# Side-chain substitutions in a minibinder against Piscirickettsia IcmJ

The target, type IV secretion system protein IcmJ: MLNLCLQANIGNFIKHERRKRNNNFIKLSKKIADKFEYNCSYCGVNCEKWYEIVNADGNYKNNQHSNLVIACKVCSQCLLIDQYDINYSGEDKLIYLPEISQVELNLMMIAMAKLASVDTENSQFNSKENILSVKTLYSSLSERSELLTKACQVDISHPGFLSFIFKENLKNNELLSSIRIIFSLSRVSGFIS

The starting binder, 63 residues long: DEDKDLFLRAFKVLLRFFDYEIEYRKNVHSHGSGYRDNYDNYKKIEKAFDKFIKSMYYEFLKK

Predicted structure:
């Protein structure tokens, strides 16, 4: 499995989204996904209904088939942080979480989103209680943005700042290796549906 | 089942994370901010963890 590192390379998100609408690329994507048996190259989750094809070297000018790999949409979004700009007003944010990897956080997000989506009429548990427990656990993770703010003495948890954080923190590689992105539960639910 | 594998993997991560989180917040890293004062919140987090695991078991693993 490939190592998942956050990427905010300007222009990659636009190229990625544009090619997804290309009919030839859609056909190629299915062939590539089938070769990988629909298992995410980063987290290993089967993503047959929600996969994307990403460039393994992060260079969207290199579209050789050997550079194209399957990713679940959650891991794919971690490679496309350049989608966020200064005007981003959503709930996705950067957090300080050295204890678990980005892949491990992605697994937790997917599991939380799946439990929160369980149909109330068919559940053995009250769906409000499931949603409350998920929101409480999610909040314990998302509050880690405050640790990032304390370390930097300014709120840099907005995901549009990742490129700036990389540029300004070249001397503090320990901090950079502990930054994760957490996506809103509603976005994760949309990814896996 | 794919959901069973996902939940087993997430369960292992959650166990490791919450062992560290509870111990960290309770005993080692209170720094005079509101962190130490959140001890009762961490018990609420522990209860939410227990609920999540039980719900996960009944909805996805028991089958």
């Amino acid at each position: 499995m490939l190592n998942l590192c956050l990427q905010a390379n300007i222009g990659n998100f636009i190229k990625h989204e544009r090619r997804k609408r290309n009919n030839n690329f859609i056909k190629l994507s299915k062939k590539i996904a089938d070769k990988f048996e629909y298992n995410c190259s980063y987290c290993g989750v089967n993503c047959e209904k929600w996969y994307e094809i990403v460039n393994a070297d992060g260079n969207y000018k290199n579209n050789q088939h050997s550079n194209l790999v399957i990713a679940c949409k959650v891991c794919s979004q971690c490679l496309l942080i350049d989608q966020y700009d200064i005007n981003y007003s959503g709930e996705d944010k950067l957090i300080y979480l050295p204890e678990i990897s980005q892949v491990e956080l992605n697994l937790m997000m997917i599991a939380m989103a799946k439990l929160a989506s369980v149909d109330t009429e068919n559940s053995q548990f009250n769906s409000k209680e499931n949603i409350l427990s998920v929101k409480t656990l999610y909040s314990s993770l998302s509050e880690r943005s405050e640790l990032l703010t304390k370390a930097c003495q300014v709120d840099i948890s907005h995901p549009g700042f990742l490129s700036f954080i990389f540029k300004e923190n070249l001397k503090n590689n320990e901090l950079l290796s502990s930054i994760r992105i957490i996506f809103s539960l509603s976005r994760v639910s949309g990814f896996i549906s | 089942d794919e959901d069973k594998d996902l939940f087993l993997r997430a369960f292992k991560v959650l166990l490791r994370f919450f062992d560290y989180e509870i111990e960290y917040r309770k005993n080692v890293h209170s720094h005079g901010s509101g962190y130490r004062d959140n001890y009762d919140n961490y018990k609420k987090i522990e209860k939410a963890f227990d609920k999540f695991i039980k719900s996960m078991y009944y909805e996805f693993l028991k089958k």

The binder laid two helices across a mostly helical site. On the target, M108, A111, M112, L115, V134 and L137 made a hydrophobic centre, bordered by charged residues including E104, K114, E129 and R144. Nothing was measured at the bench: all structures and effects on binding were computed. Each mutant was made from, and compared with, the parent sequence, meaning the best design up to that point. Substitutions always refer to the binder.

## 1. K51N+Y58E

The predicted consequence of K51N+Y58E was essentially preserved binding. In helix 2, N51 traded the lysine's salt bridge to target E129 for hydrogen bonds to target N130 and S133, while E58 gave up the tyrosine's contact with target Q124 and F125. Either the new bonds compensated or the lost contacts mattered little. Neither substitution was kept.

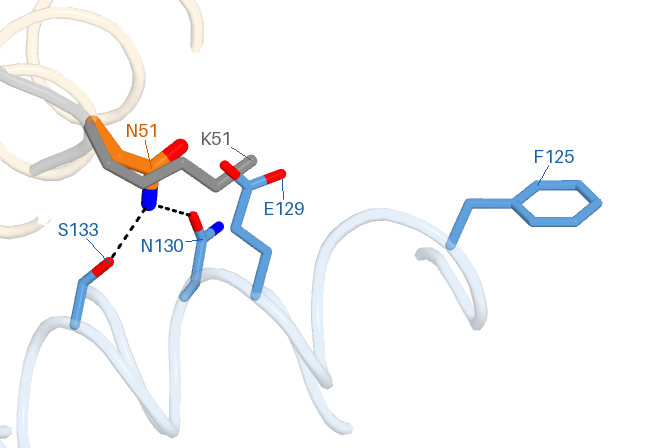
K51N, with the old side chain in gray, the new one in orange, and target F125, E129, N130 and S133 in blue. Only one of the repeated predictions is pictured each time, with dashes for its possible hydrogen bonds; the text counts only contacts that most of the models share.

## 2. I45K

According to the structural model, I45K sharply decreased binding, and it was dropped. The helix 2 isoleucine had rested against target S140. The mutant could not be placed reliably, so I can only suggest that a charge was poorly tolerated so near the hydrophobic centre.

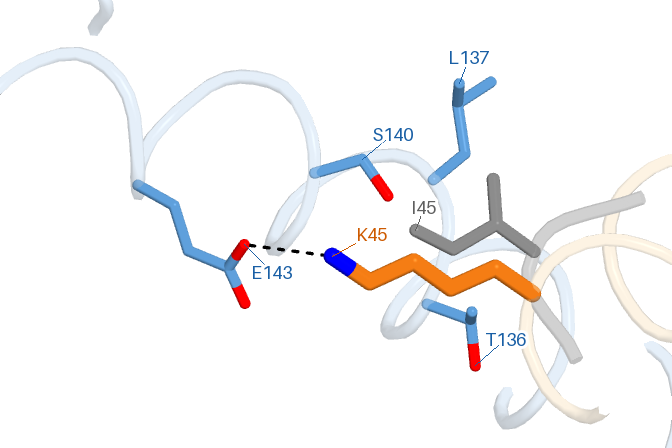
I45K beside target T136, L137, S140 and E143.

## 3. L6F

The L6F mutant, set against the parent sequence, was a stronger predicted binder. Early in helix 1, leucine had touched target I110 and K114; phenylalanine kept both and also reached target V45, L107 and A111. The broader nonpolar contact apparently outweighed the loss of binder D3's salt bridge to target K114. L6F was carried forward.

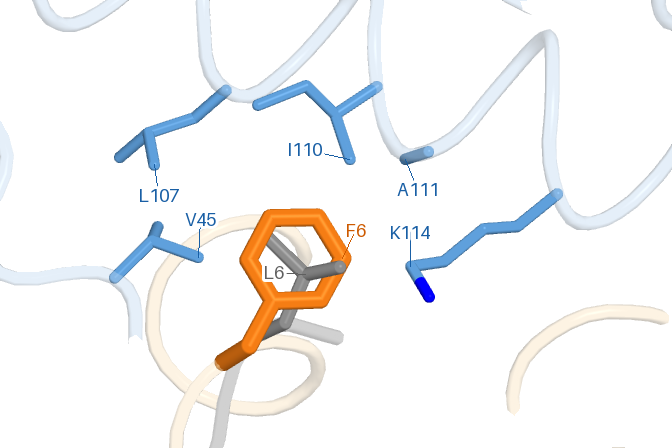
L6F among target V45, L107, I110, A111 and K114.

## 4. A10G

For A10G, the model expected binding to fall. This helix 1 alanine only grazed target L107 and A111, and glycine made similarly faint contact. Gains and losses elsewhere offered no clear explanation, though glycine's flexibility may have destabilized the helix. Alanine stayed.

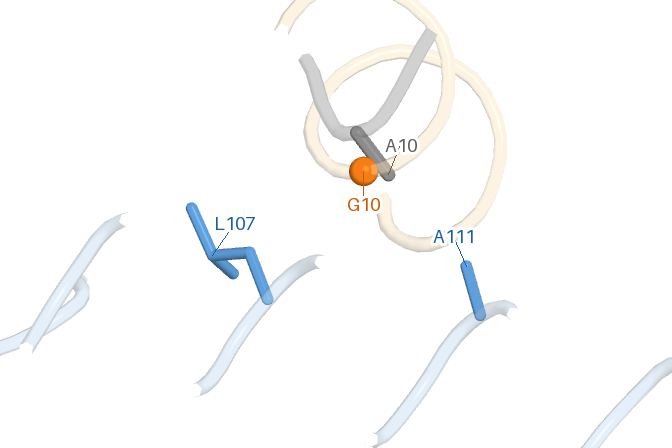
A10G opposite target L107 and A111.

## 5. F60Q

The computed consequence of F60Q was greatly weakened binding. Near the end of helix 2, the phenylalanine had covered target K114, L115 and V118. With glutamine, no dependable complex emerged, suggesting that a polar amide could not stand in for the ring on this patch. The mutant was discarded.

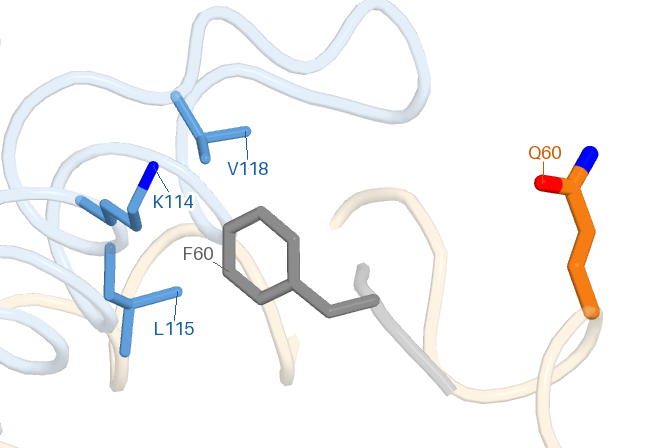
F60Q superimposed on the parent's pose, with target K114, L115 and V118.

## 6. F52L

In the model, F52L decreased binding to the target. From helix 2, F52 had reached into the centre of the site, contacting target A111, M112, L115, S133, V134 and L137. Of these, leucine retained only L115 and L137, probably leaving the hollow underfilled. F52 remained.

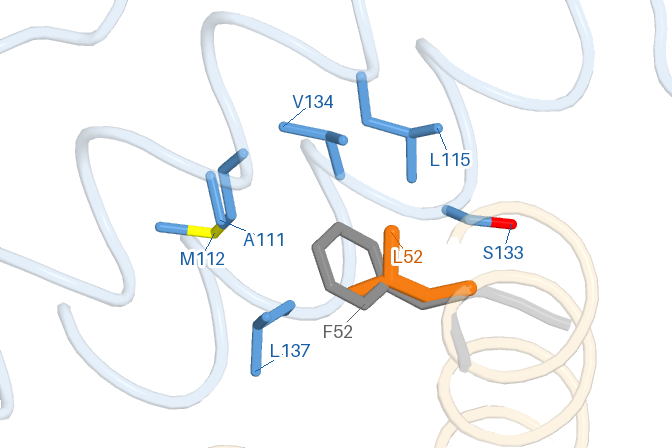
F52L among target A111, M112, L115, S133, V134 and L137.

## 7. F60E

Compared with the parent sequence, F60E was predicted to be a far weaker binder and was rejected. As with glutamine, the model found no convincing arrangement once the ring over target K114, L115 and V118 was gone. Glutamate might in principle have paired with that lysine, but both results pointed to a need for nonpolar contact.

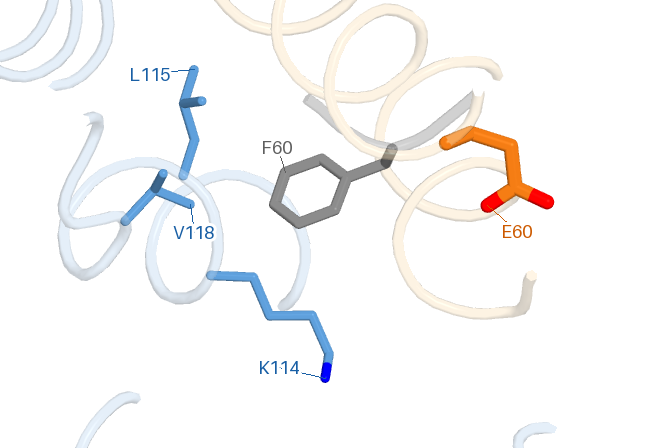
F60E superimposed on the parent's pose, with target K114, L115 and V118.

## 8. L14Y

For L14Y, the model expected binding to rise. The helix 1 leucine had contacted target M108. Tyrosine kept that contact, extended to target M112 and hydrogen-bonded to the backbone of target M108. Its ring plausibly suited the methionines, while its hydroxyl found a polar partner in greasy surroundings. L14Y joined L6F in the parent sequence.

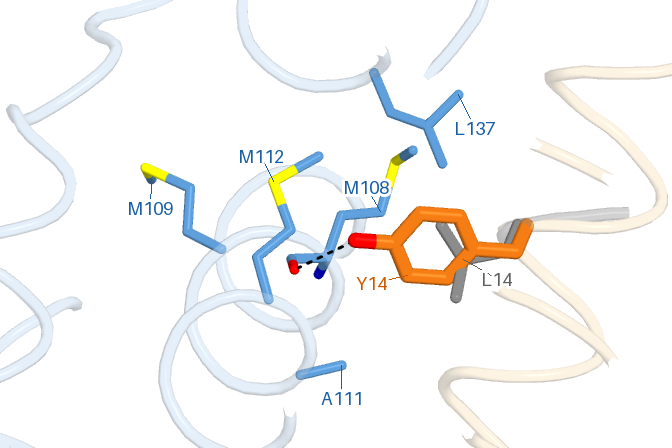
L14Y with target M108, M109, A111, M112 and L137.

## 9. R16L

The modelled result of R16L was severely weakened binding. In helix 1, the arginine had formed a salt bridge with target E104 and a hydrogen bond to the backbone of target E99. Leucine could offer neither to this acidic edge, which may be why the mutant had no well-defined binding mode. R16 was retained.

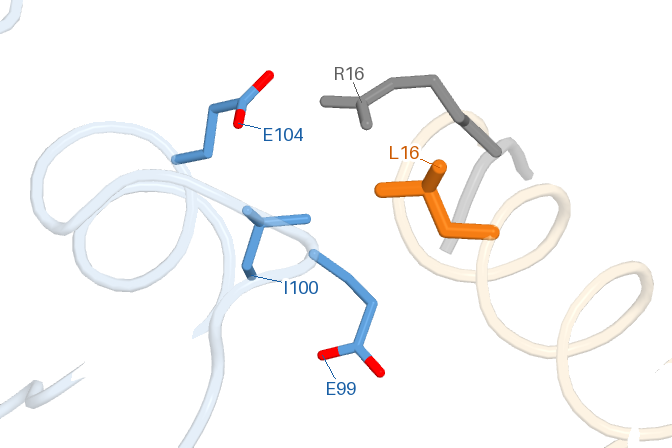
R16L superimposed on the parent's pose, with target E99, I100 and E104.

## 10. F52W+K54Y

According to the model, F52W+K54Y greatly decreased binding, and the pair was dropped. Despite its size, W52 lost contact with target M112 and V134, while Y54, also in helix 2, lay against target F125 as the lysine had. Binder F49 and F60 also lost contacts with target L137 and L115, respectively. I suspect the tryptophan was too bulky, but the substitutions were not tested separately.

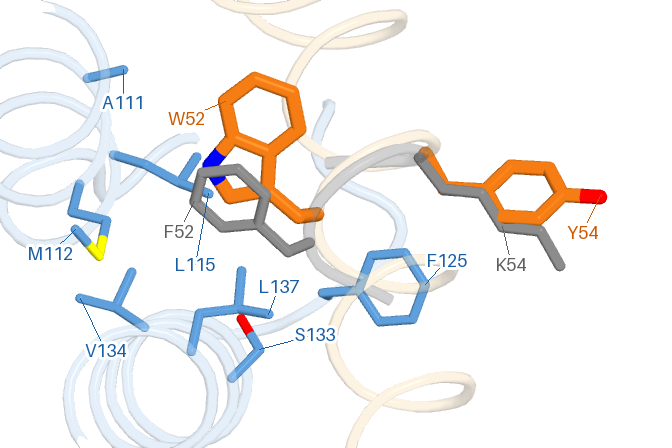
F52W+K54Y with target residues including M112, L115, F125, V134 and L137.

## 11. F52L

The F52L mutant, now set against a parent sequence containing Y14, was a much weaker predicted binder. Leucine touched target S133, V134 and L137 but lost target M112 and L115. Binder Y14 also came away from target M112, suggesting that F52 helped seat the tyrosine. Phenylalanine again stayed.

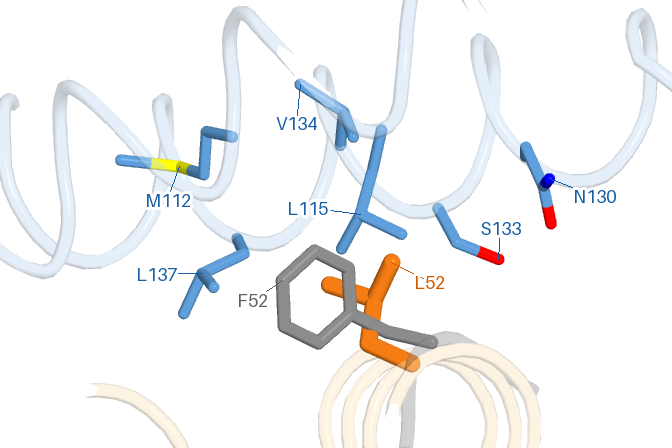
F52L with target M112, L115, N130, S133, V134 and L137.

## 12. E2P+F52L

For E2P+F52L, the model expected binding to fall steeply. At the start of helix 1, proline only brushed target N46, where glutamate had packed. Both L52 and binder Y14 again lacked contact with target M112. Since F52L alone had caused a large drop in the same parent sequence, proline's share could not be judged. Neither was adopted.

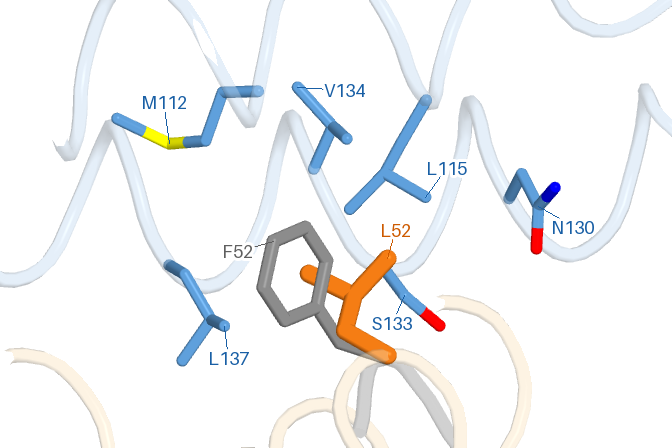
The F52L substitution of this pair, with target M112, L115, N130, S133, V134 and L137.

## 13. E59W

E59W left predicted binding about where it was. Late in helix 2, glutamate had touched target V118 and hydrogen-bonded to target S123. Tryptophan instead lay against target V118, T120 and F125, donating a hydrogen bond to the backbone of the last. This looked like an even trade at the rim, and the parent sequence was unchanged.

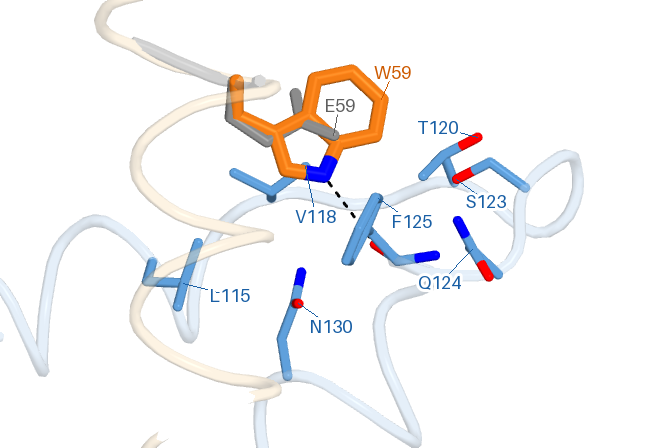
E59W near target residues including V118, T120, S123 and F125.

## 14. V13N

In the structural model, V13N drastically decreased binding. The helix 1 valine had sat against target E104 and M108, and the mutant gave no trustworthy complex. Asparagine, similar in size but polar, probably made a poor partner for the methionine. Valine was kept.

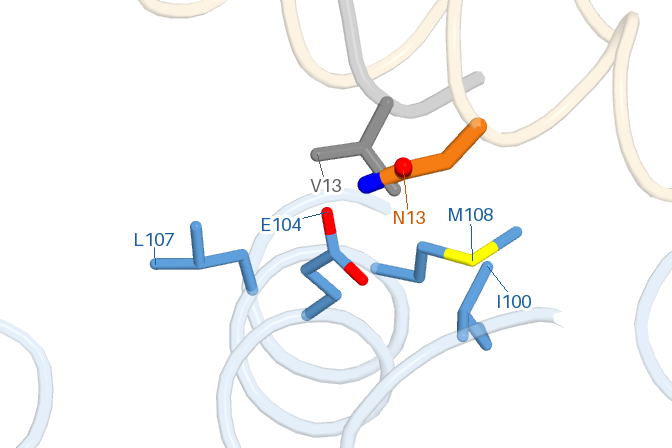
V13N superimposed on the parent's pose, with target I100, E104, L107 and M108.

## 15. F18L+I45R

Relative to the parent sequence, F18L+I45R was a far weaker binder in the model. In helix 1, L18 lost the phenylalanine's hold on target M108 and L137, and binder Y14 lost its hydrogen bond and its contact with target M112. R45 exchanged packing against target S140 for a salt bridge to target E143, which did not rescue the pair. Either substitution could have done the damage, particularly given I45K, and both were discarded.

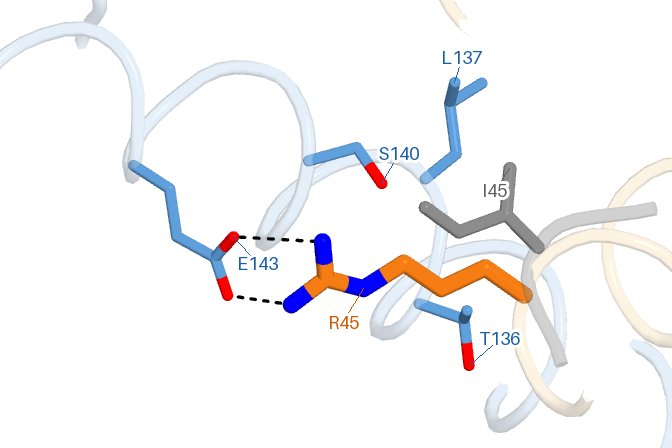
I45R beside target T136, L137, S140 and E143.

## 16. R36E+S55V

For R36E+S55V, the model expected binding to rise, and both were kept. Position 36, in a binder loop, made no lasting target contact before or after. In helix 2, valine replaced serine's hydrogen bond to target N130 with packing and stayed against target L115 and F125, while binder M56 gained contact with target L115. A better nonpolar fit was plausible, but an indirect effect of the charge reversal could not be excluded.

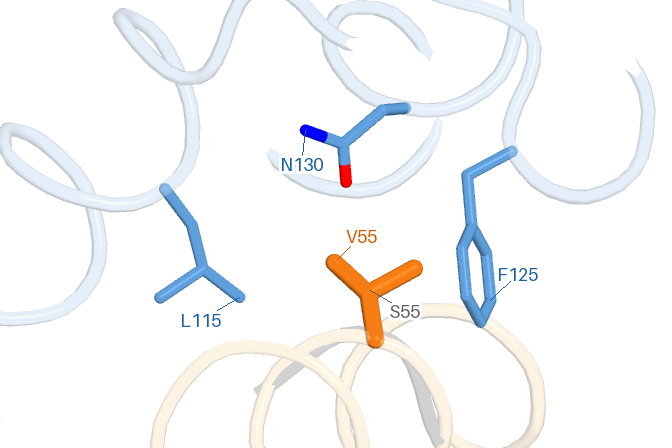
S55V with target L115, F125 and N130.

## What IcmJ asks of a binder

The best design carried L6F+L14Y+R36E+S55V. It had a confidently modelled interface and was predicted to bind far better than the starting binder.

Its sequence: DEDKDFFLRAFKVYLRFFDYEIEYRKNVHSHGSGYEDNYDNYKKIEKAFDKFIKVMYYEFLKK

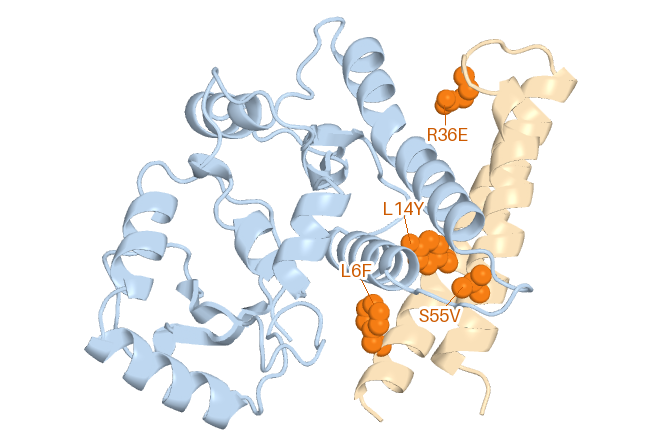
The final complex, with the target in pale blue, the binder in pale orange and the substituted side chains as orange spheres.

The predictions favored aromatic side chains fitted to the hydrophobic surface: binder F6 against target L107, I110 and A111, binder Y14 against target M108 and M112 with a backbone hydrogen bond, binder F52 in the centre, and binder F60 over target L115 and V118. Around these, they favored nonpolar V13 and I45 on the binder, and R16 facing target E104. Binder F18 and V55 also looked useful, although that evidence came only from paired substitutions. Binder positions 51, 58 and 59 tolerated the changes tried.

The predictions argued against shrinking binder F52, and less directly against enlarging it. They also disfavored polar replacements at binder positions 13 and 60, positive charge at 45, leucine at 16 and glycine at 10. New hydrogen bonds or salt bridges did not guarantee better predicted binding; the improved mutants all extended nonpolar packing while keeping the central aromatic residues in place.